Side-chain changes in a nanobody against a carrier domain

The target was a carrier domain-containing protein from Alphaproteobacteria: MRRAAVQRIAPRNGPRSRAGSVSPLDGGIFVTDNAQDIAKLKEEIIEVIASEGMVDRSKVTPDATIESLDLKSVDIVMILTALEEKFNVYIPMDGSLQEAKTVESLIDAIAEHIQKERETQ

The starting binder was a nanobody of 119 residues: EVQLVESGGGLVKPGGSLRLSCAASGFTGPSLGEAWFRQAPGKEREFVSKIEDDGSTKYADSVKGRFTISRDNAKNSLYLQMNSLRAEDTAVYYCARVELVRGRWNLIWGQGTLVTVSS

Predicted structure:
Amino acid sequence: MRRAAVQRIAPRNGPRSRAGSVSPLDGGIFVTDNAQDIAKLKEEIIEVIASEGMVDRSKVTPDATIESLDLKSVDIVMILTALEEKFNVYIPMDGSLQEAKTVESLIDAIAEHIQKERETQ
Amino acid sequence: EVQLVESGGGLVKPGGSLRLSCAASGFTGPSLGEAWFRQAPGKEREFVSKIEDDGSTKYADSVKGRFTISRDNAKNSLYLQMNSLRAEDTAVYYCARVELVRGRWNLIWGQGTLVTVSS
């Protein structure tokens, strides 16, 4: 059982019903509008991996592997869908994403893609 | 082309059993992974069970020990055996299958079959 309420976004007709959980990087007196800070983006990706993959957050470490976390194709689809909703991007399964074997490499590939999409918007 | 069709839903009393079937057609390769989801009235769709291409399975905690997912590759069919049913299991049940769509893995969904558990 996870500490956070388990909310799953299954693909369905209709609008992005999970969009309300998005947290923009506008912090009032502490301005981090350089939110392309790669470390913060990667932390947010880790949280989605843990929640959608149903994995203990403490086990999502840089040297963990997709296999060691028992993340398979269904889990990957659910994780990607949640990330697309959170960051308002489309994430194709191409090159570096398809080749990622470790959590670190998967996070790096996703973060790079999200930053690339933000630069072209 | 590709199509998933669920069957086997119905009305059943608490403690009873049902077996859901999902017939797949139009797919040309081996399964990359299949799953069952459900959506109860007024709730979001939730994961029930999955079976991967290597045959490994996983279950939501709420159904462990009561539900069994299985696959018959020769019949291109996915099954969910549901035992010891409870009122909380009332939902529309959907099968889903991983497919590559426009460069990304996606779930292809069936139309759903209604399971009602009621006295």
């Amino acid at each position: 059982m996870r500490r956070a309420a388990v909310q799953r976004i299954a693909p369905r007709n209709g609008p992005r019903s999970r969009a309300g959980s998005v947290s923009p990087l506008d912090g009032g007196i502490f301005v981090t509008d350089n939110a392309q800070d790669i470390a913060k983006l990667k932390e947010e990706i880790i949280e989605v991996i843990a929640s959608e993959g149903m994995v203990d957050r403490s086990k999502v470490t840089p040297d963990a592997t997709i296999e060691s976390l028992d993340l398979k194709s269904v889990d990957i689809v659910m994780i990607l869908t949640a990330l697309e909703e959170k960051f308002n991007v489309y994430i194709p399964m191409d090159g570096s994403l398809q080749e990622a074997k470790t959590v670190e490499s998967l996070i790096d590939a996703i973060a790079e893609h999200i930053q690339k999409e933000r630069e072209t918007q | 082309e590709v199509q998933l069709v669920e069957s086997g839903g119905g009305l059943v009393k608490p403690g009873g059993s049902l077996r859901l079937s999902c017939a797949a057609s139009g797919f040309t390769g081996p399964s990359l992974g299949e799953a069952w989801f459900r959506q109860a009235p007024g709730k979001e769709r939730e994961f029930v069970s999955k079976i991967e291409d290597d045959g490994s399975t996983k279950y939501a905690d709420s159904v462990k020990g009561r539900f069994t997912i299985s696959r018959d590759n020769a019949k291109n069919s996915l099954y969910l055996q549901m035992n010891s049913l409870r009122a909380e299991d009332t939902a529309v049940y959907y099968c889903a299958r991983v497919e590559l769509v426009r460069g990304r893995w996606n779930l292809i969904w069936g139309q759903g079959t209604l399971v009602t558990v009621s006295s």

Residues are numbered sequentially along each chain, not by an antibody scheme. All structures and binding effects were computed rather than measured, and may be mistaken.

The site centred on the target helix from S73 to E84, flanked by loops bearing M54, K72, Y90 and M93. The binder's CDR2 met the charged target residues K72 and D75, its framework covered target M54 and M78, and its CDR3 lay against the helix and the loop beyond. Each design was made from the best one so far, called the template.

The first design made the change R104→W in CDR3. The arginine had rested against target L80, Y90 and M93 and formed a salt bridge with E84. As far as binding the target went, the change was predicted to be detrimental. No reliable binding geometry emerged, but the result suggested that an aromatic ring could not replace a flexible, charged side chain.

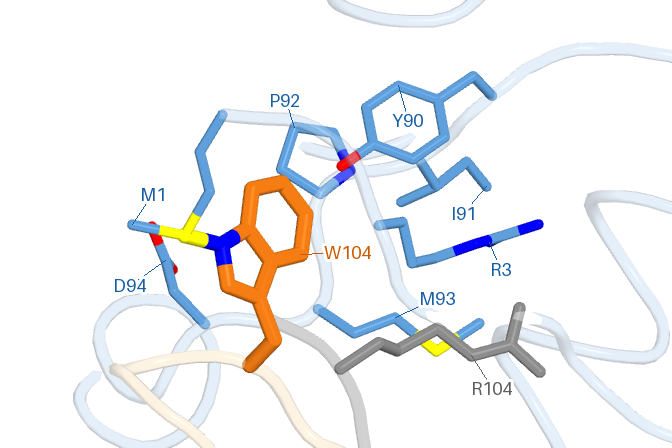
R104→W near target Y90, P92 and M93, with the old side chain in gray, the new one in orange and target residues in blue. These views use one predicted model apiece and draw its polar contacts as dashes; only those that persist from model to model count as bonds in the text.

R104→I put a branched hydrocarbon in place of the same arginine. With it, the binder was expected to bind less tightly. Its placement was uncertain; isoleucine is shorter and cannot pair with target E84, which may explain the loss.

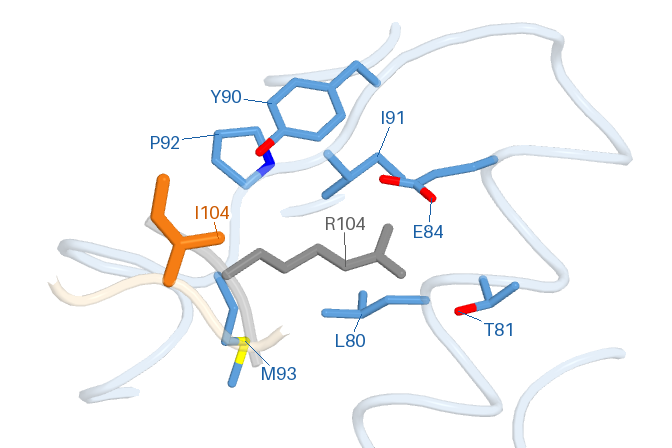
R104→I near target L80, E84, Y90 and M93.

R104→T tried a small polar residue there. In the prediction, this change seemed to hurt, and the starting design remained the template. Again no dependable contacts could be assigned, though threonine presumably lacked the necessary reach and charge.

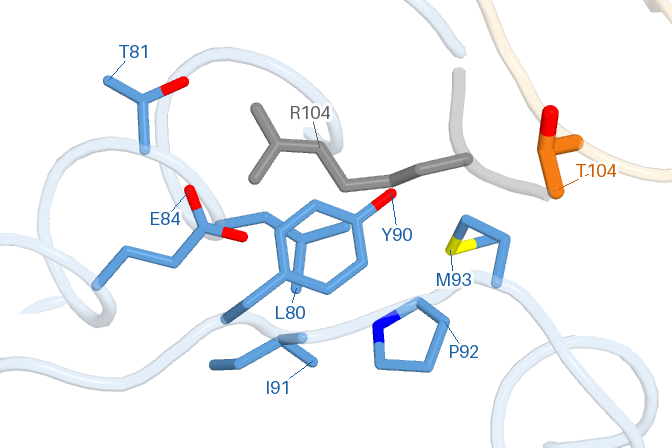
R104→T laid onto the template's pose, near target L80, T81 and E84.

V98→M lengthened a CDR3 side chain that sat against target V74. Swapped into the template, it was predicted to impair binding severely, and was dropped. The complex could not be modelled with confidence. Possibly the space beside the helix was too tight for methionine.

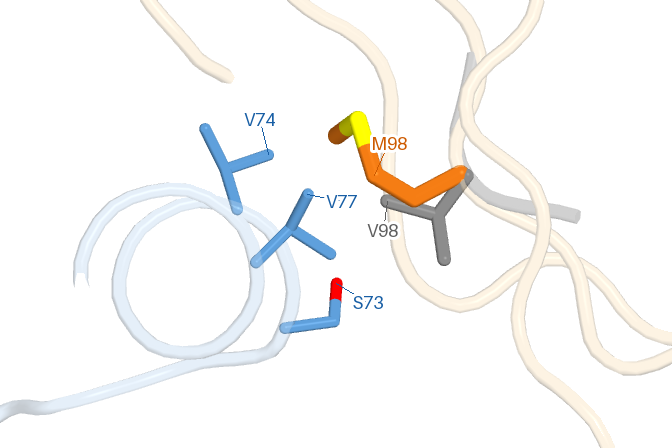
V98→M laid onto the template's pose, beside target S73, V74 and V77.

G103→I added a side chain at a CDR3 position that had no steady contact. Were it adopted, the target was expected to be held more tightly, and this design became the template. The binder shifted, with I103 lying against target P92 and D94 and making a backbone-to-backbone hydrogen bond with M93. Binder V98 also reached target V77. Replacing flexible glycine probably steadied the loop for backbone pairing.

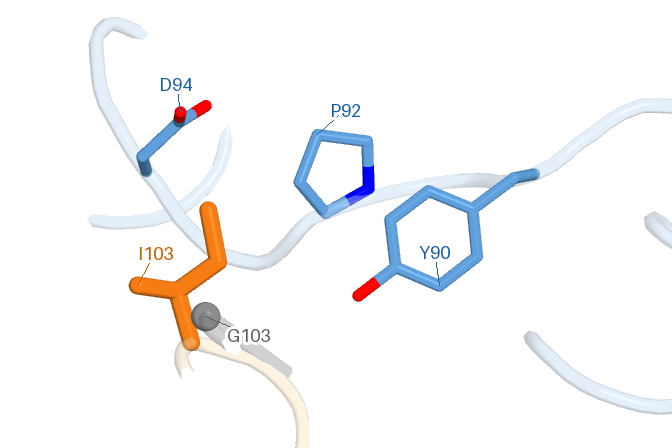
G103→I beside target Y90, P92 and D94.

W105→Y altered a CDR3 ring that touched target S73, I76, V77 and M93. With it, the design was predicted to rank below the template as a binder. Tyrosine only grazed target V77, and the hydrogen bonds from binder E52 to target S73 and binder I103 to target M93 disappeared. The larger indole apparently filled this surface and supported the contacts on either side.

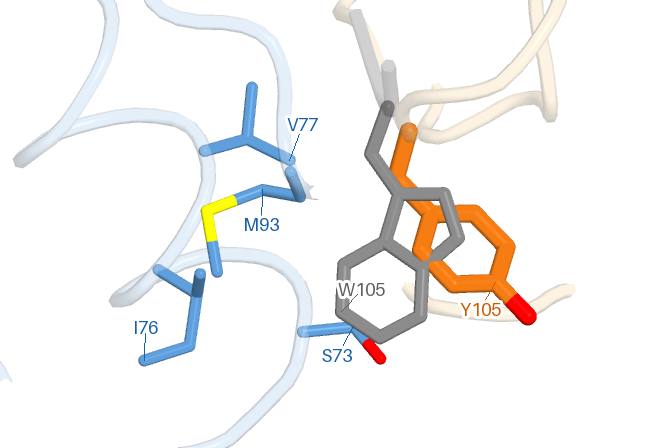
W105→Y among target S73, I76, V77 and M93.

I103→T replaced the isoleucine lying against target P92 and D94. For binding, the change was computed to be about neutral, and isoleucine stayed. Threonine lost that packing but kept the backbone hydrogen bond to target M93. Both residues branch at the β-carbon and favor an extended backbone, so loop shape may have mattered more than hydrophobic contact.

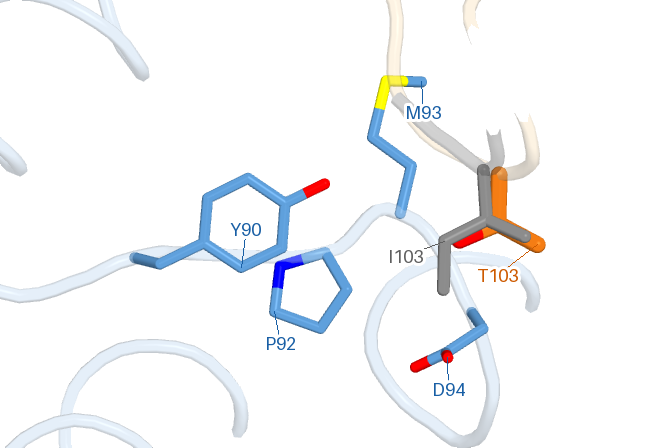
I103→T beside target P92, M93 and D94.

The next design combined R104→V with L107→Y. In the template, the arginine engaged target L80, T81 and E84, and the leucine touched target V77 and M78. With both changes, the binder was expected to bind far less tightly, and neither was kept. No trustworthy pose resulted. Losing arginine probably contributed, but the effect of tyrosine could not be separated.

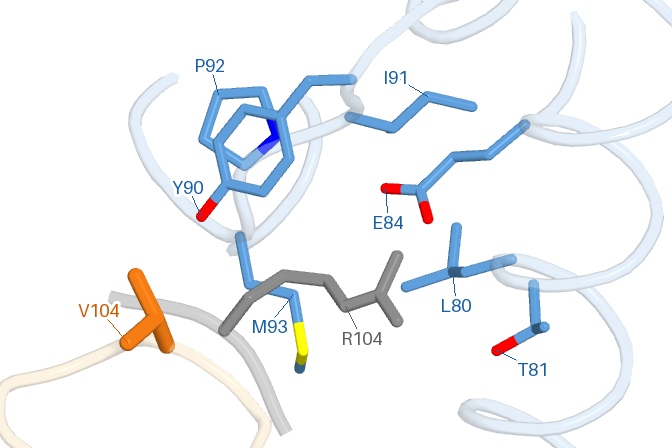
R104→V laid onto the template's pose, near target L80, T81 and E84.

S31→V and E34→L came together in CDR1, where the serine had no steady contact and the glutamate only brushed target V74. The pair seemed to help predicted binding greatly, and this design became the template. Neither new side chain gained contacts, but the binder settled differently. Its G33 took over from L32 in hydrogen bonding to target S73, its A35 met target V74, and its F47 reached target M78. The benefit may have come from reshaping CDR1 or removing a charge near a hydrophobic surface; neither change could be credited alone.

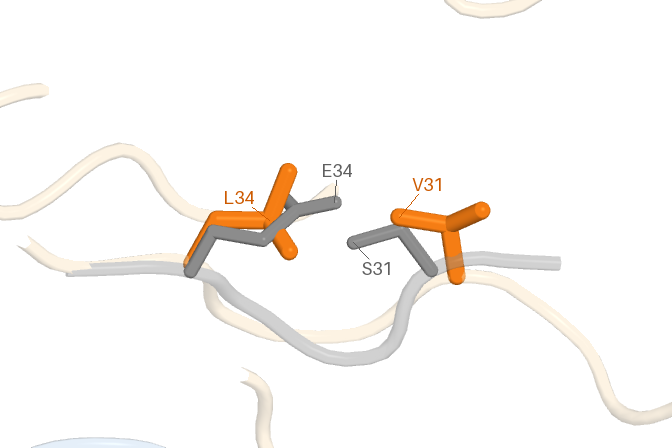
S31→V and E34→L, with the old binder laid onto the new pose and no target residue close enough to draw.

R104→N shortened the side chain that now touched target L80, Y90 and M93 and bonded with T81 and E84. Placed in the template, it impaired modelled binding and was set aside. Asparagine hydrogen bonded to target Y90 and the M93 backbone, but the binder moved, and its I103 lost hold of target P92 and M93. The new bonds apparently could not make up for arginine's reach and charge.

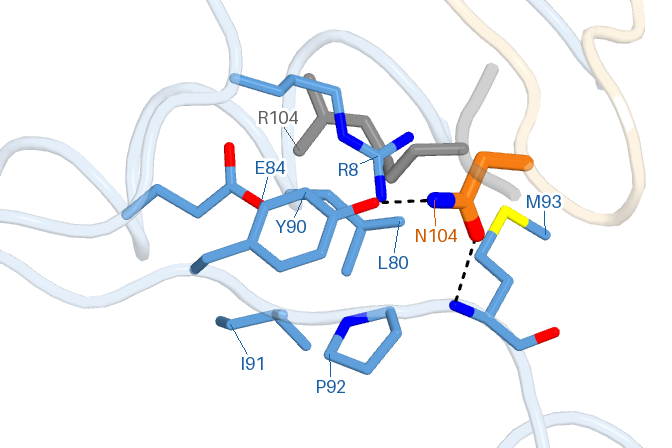
R104→N near target E84, Y90 and M93.

K58→S in CDR2 was paired with I108→F in CDR3. The lysine had hydrogen bonded to the target's G53 backbone, lain against its M54 and formed a salt bridge with its D75; the isoleucine scarcely reached target A4. Were the pair adopted, the target was expected to be held far more weakly, so the template stood. Neither new residue made steady contact. The lost lysine interactions were the likelier cause, although the changes were not tested separately.

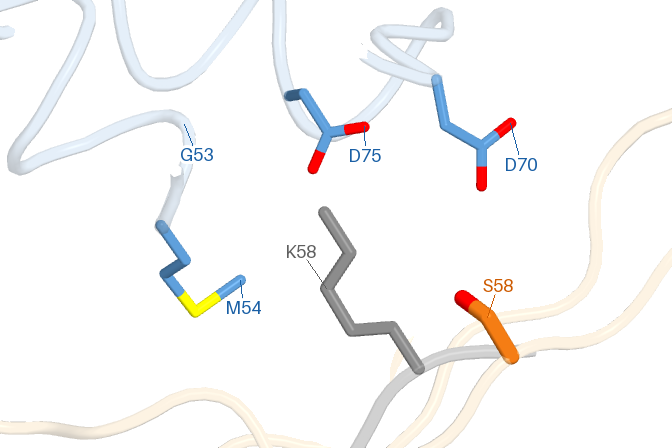
K58→S near target G53, M54 and D75.

N106→Y enlarged a CDR3 residue in marginal contact with target V77. With it, the design was predicted to rank alongside the template, which was retained. Tyrosine only skimmed target V77 and Y90, and gains and losses elsewhere appeared to cancel.

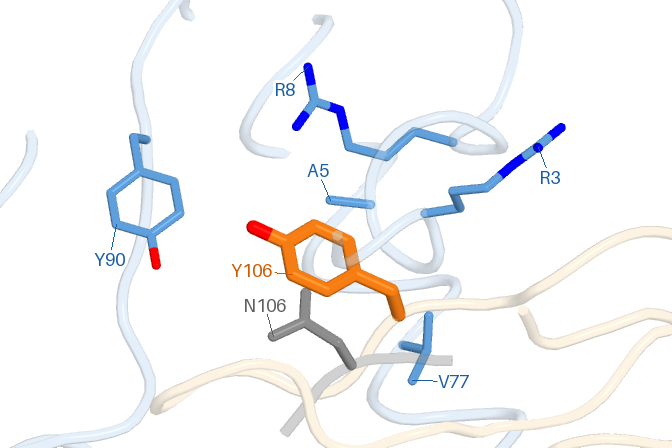
N106→Y near target R3, V77 and Y90.

L32→D placed a charge in CDR1, where leucine lightly touched target S73. As far as binding went, the change was predicted to be strongly detrimental, and it was rejected. Aspartate gained a hydrogen bond to target S73, but binder W105 drew away from target I76 and M93. The leucine may have supported the binder's own loops in a way that a carboxylate could not.

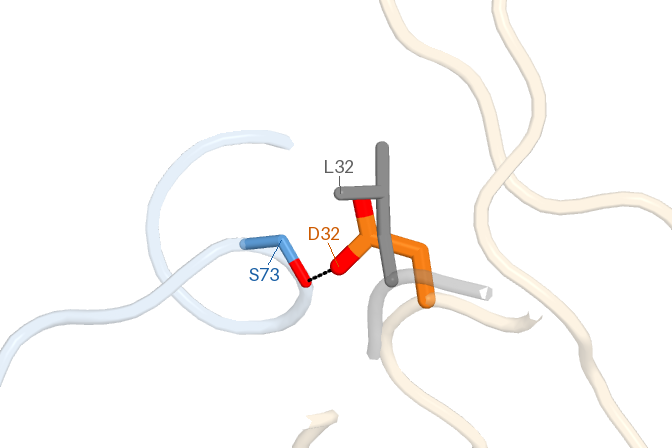
L32→D beside target S73.

D54→T and R104→D changed the binder's salt-bridge partners for target K72 and E84, respectively. With them, the binder was expected to bind less tightly, and both were discarded. In a shifted pose, T54 had no steady contact, while D104 touched target P92 and hydrogen bonded to Y90 and the M93 backbone. Losing the salt bridges probably outweighed these gains, though each change's share was unknown.

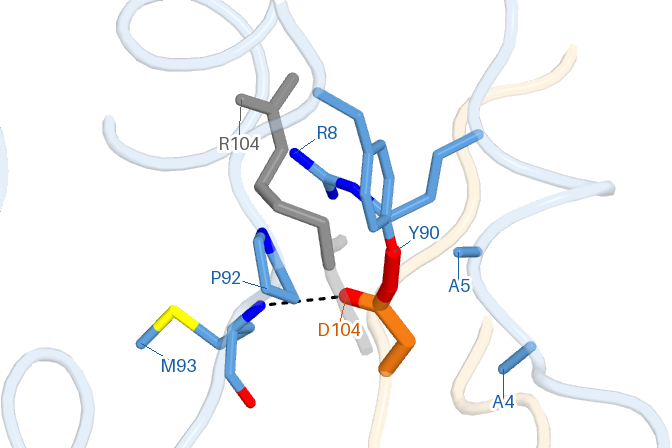
R104→D near target Y90, P92 and M93, with the old binder laid onto the new pose.

N106→R returned to the asparagine that grazed target V77. The change seemed to do little to predicted binding and was not carried forward. Arginine formed a salt bridge with target E84, while other packing contacts came and went. Since binder R104 already paired with that glutamate, another partner may have had little to add.

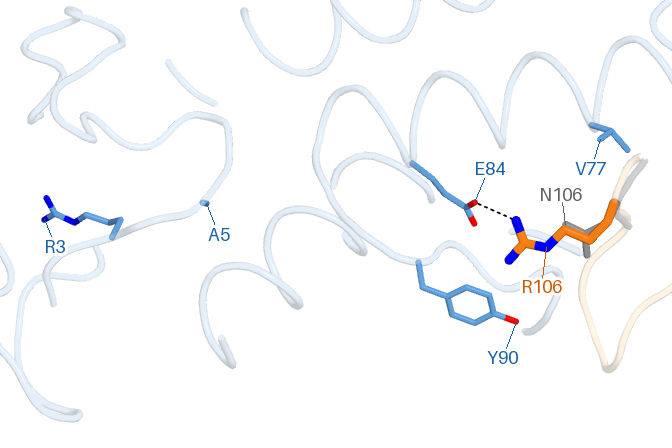
N106→R near target V77, E84 and Y90.

E52→P was combined with L107→Y. The CDR2 glutamate had lain against target K72 and hydrogen bonded to S73 and the backbone of S73 and V74; the leucine touched target V77. Swapped into the template, the pair was computed to impair binding severely and was not kept. No reliable pose was found. Proline could not reproduce the glutamate's hydrogen bonds, and tyrosine may have crowded the helix, but neither was tested alone.

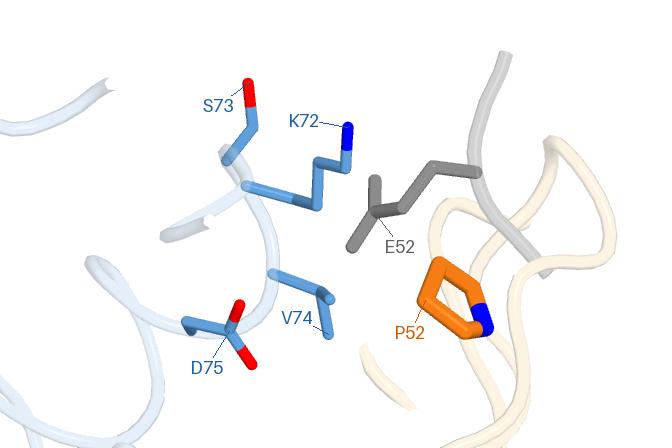
E52→P beside target K72, S73, V74 and D75.

The best design overall carried S31→V, E34→L and G103→I. It had a confidently modelled interface and was predicted to bind far better than the start. Its sequence was: EVQLVESGGGLVKPGGSLRLSCAASGFTGPVLGLAWFRQAPGKEREFVSKIEDDGSTKYADSVKGRFTISRDNAKNSLYLQMNSLRAEDTAVYYCARVELVRIRWNLIWGQGTLVTVSS

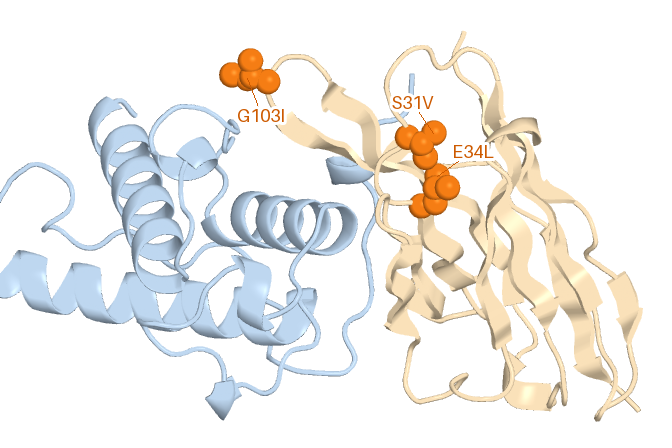
The whole final complex, with the target in pale blue, the binder in pale orange and the side chains changed from the start as orange spheres.

The predictions favored a binder that covered the target's hydrophobic helix face and secured both ends with polar contacts. At one end, binder K50 and K58 paired with target D75, binder D54 paired with target K72, and binder E52 bonded to the start of the helix. At the other, a long, positive R104 reached target E84. Between them, the binder offered a compact V98, a broad W105, an aliphatic L107 and the framework rings F37 and F47.

The predictions also favored a β-branched residue at binder position 103, pairing its backbone with target M93, and hydrophobic residues at 31 and 34 taken together. Position 106 tolerated tyrosine or arginine. The changes to avoid were replacing R104, lengthening V98, shrinking W105 and putting an acid at 32. Changes at E52, D54, K58 and L107 also looked unfavorable, on the weaker evidence of paired substitutions.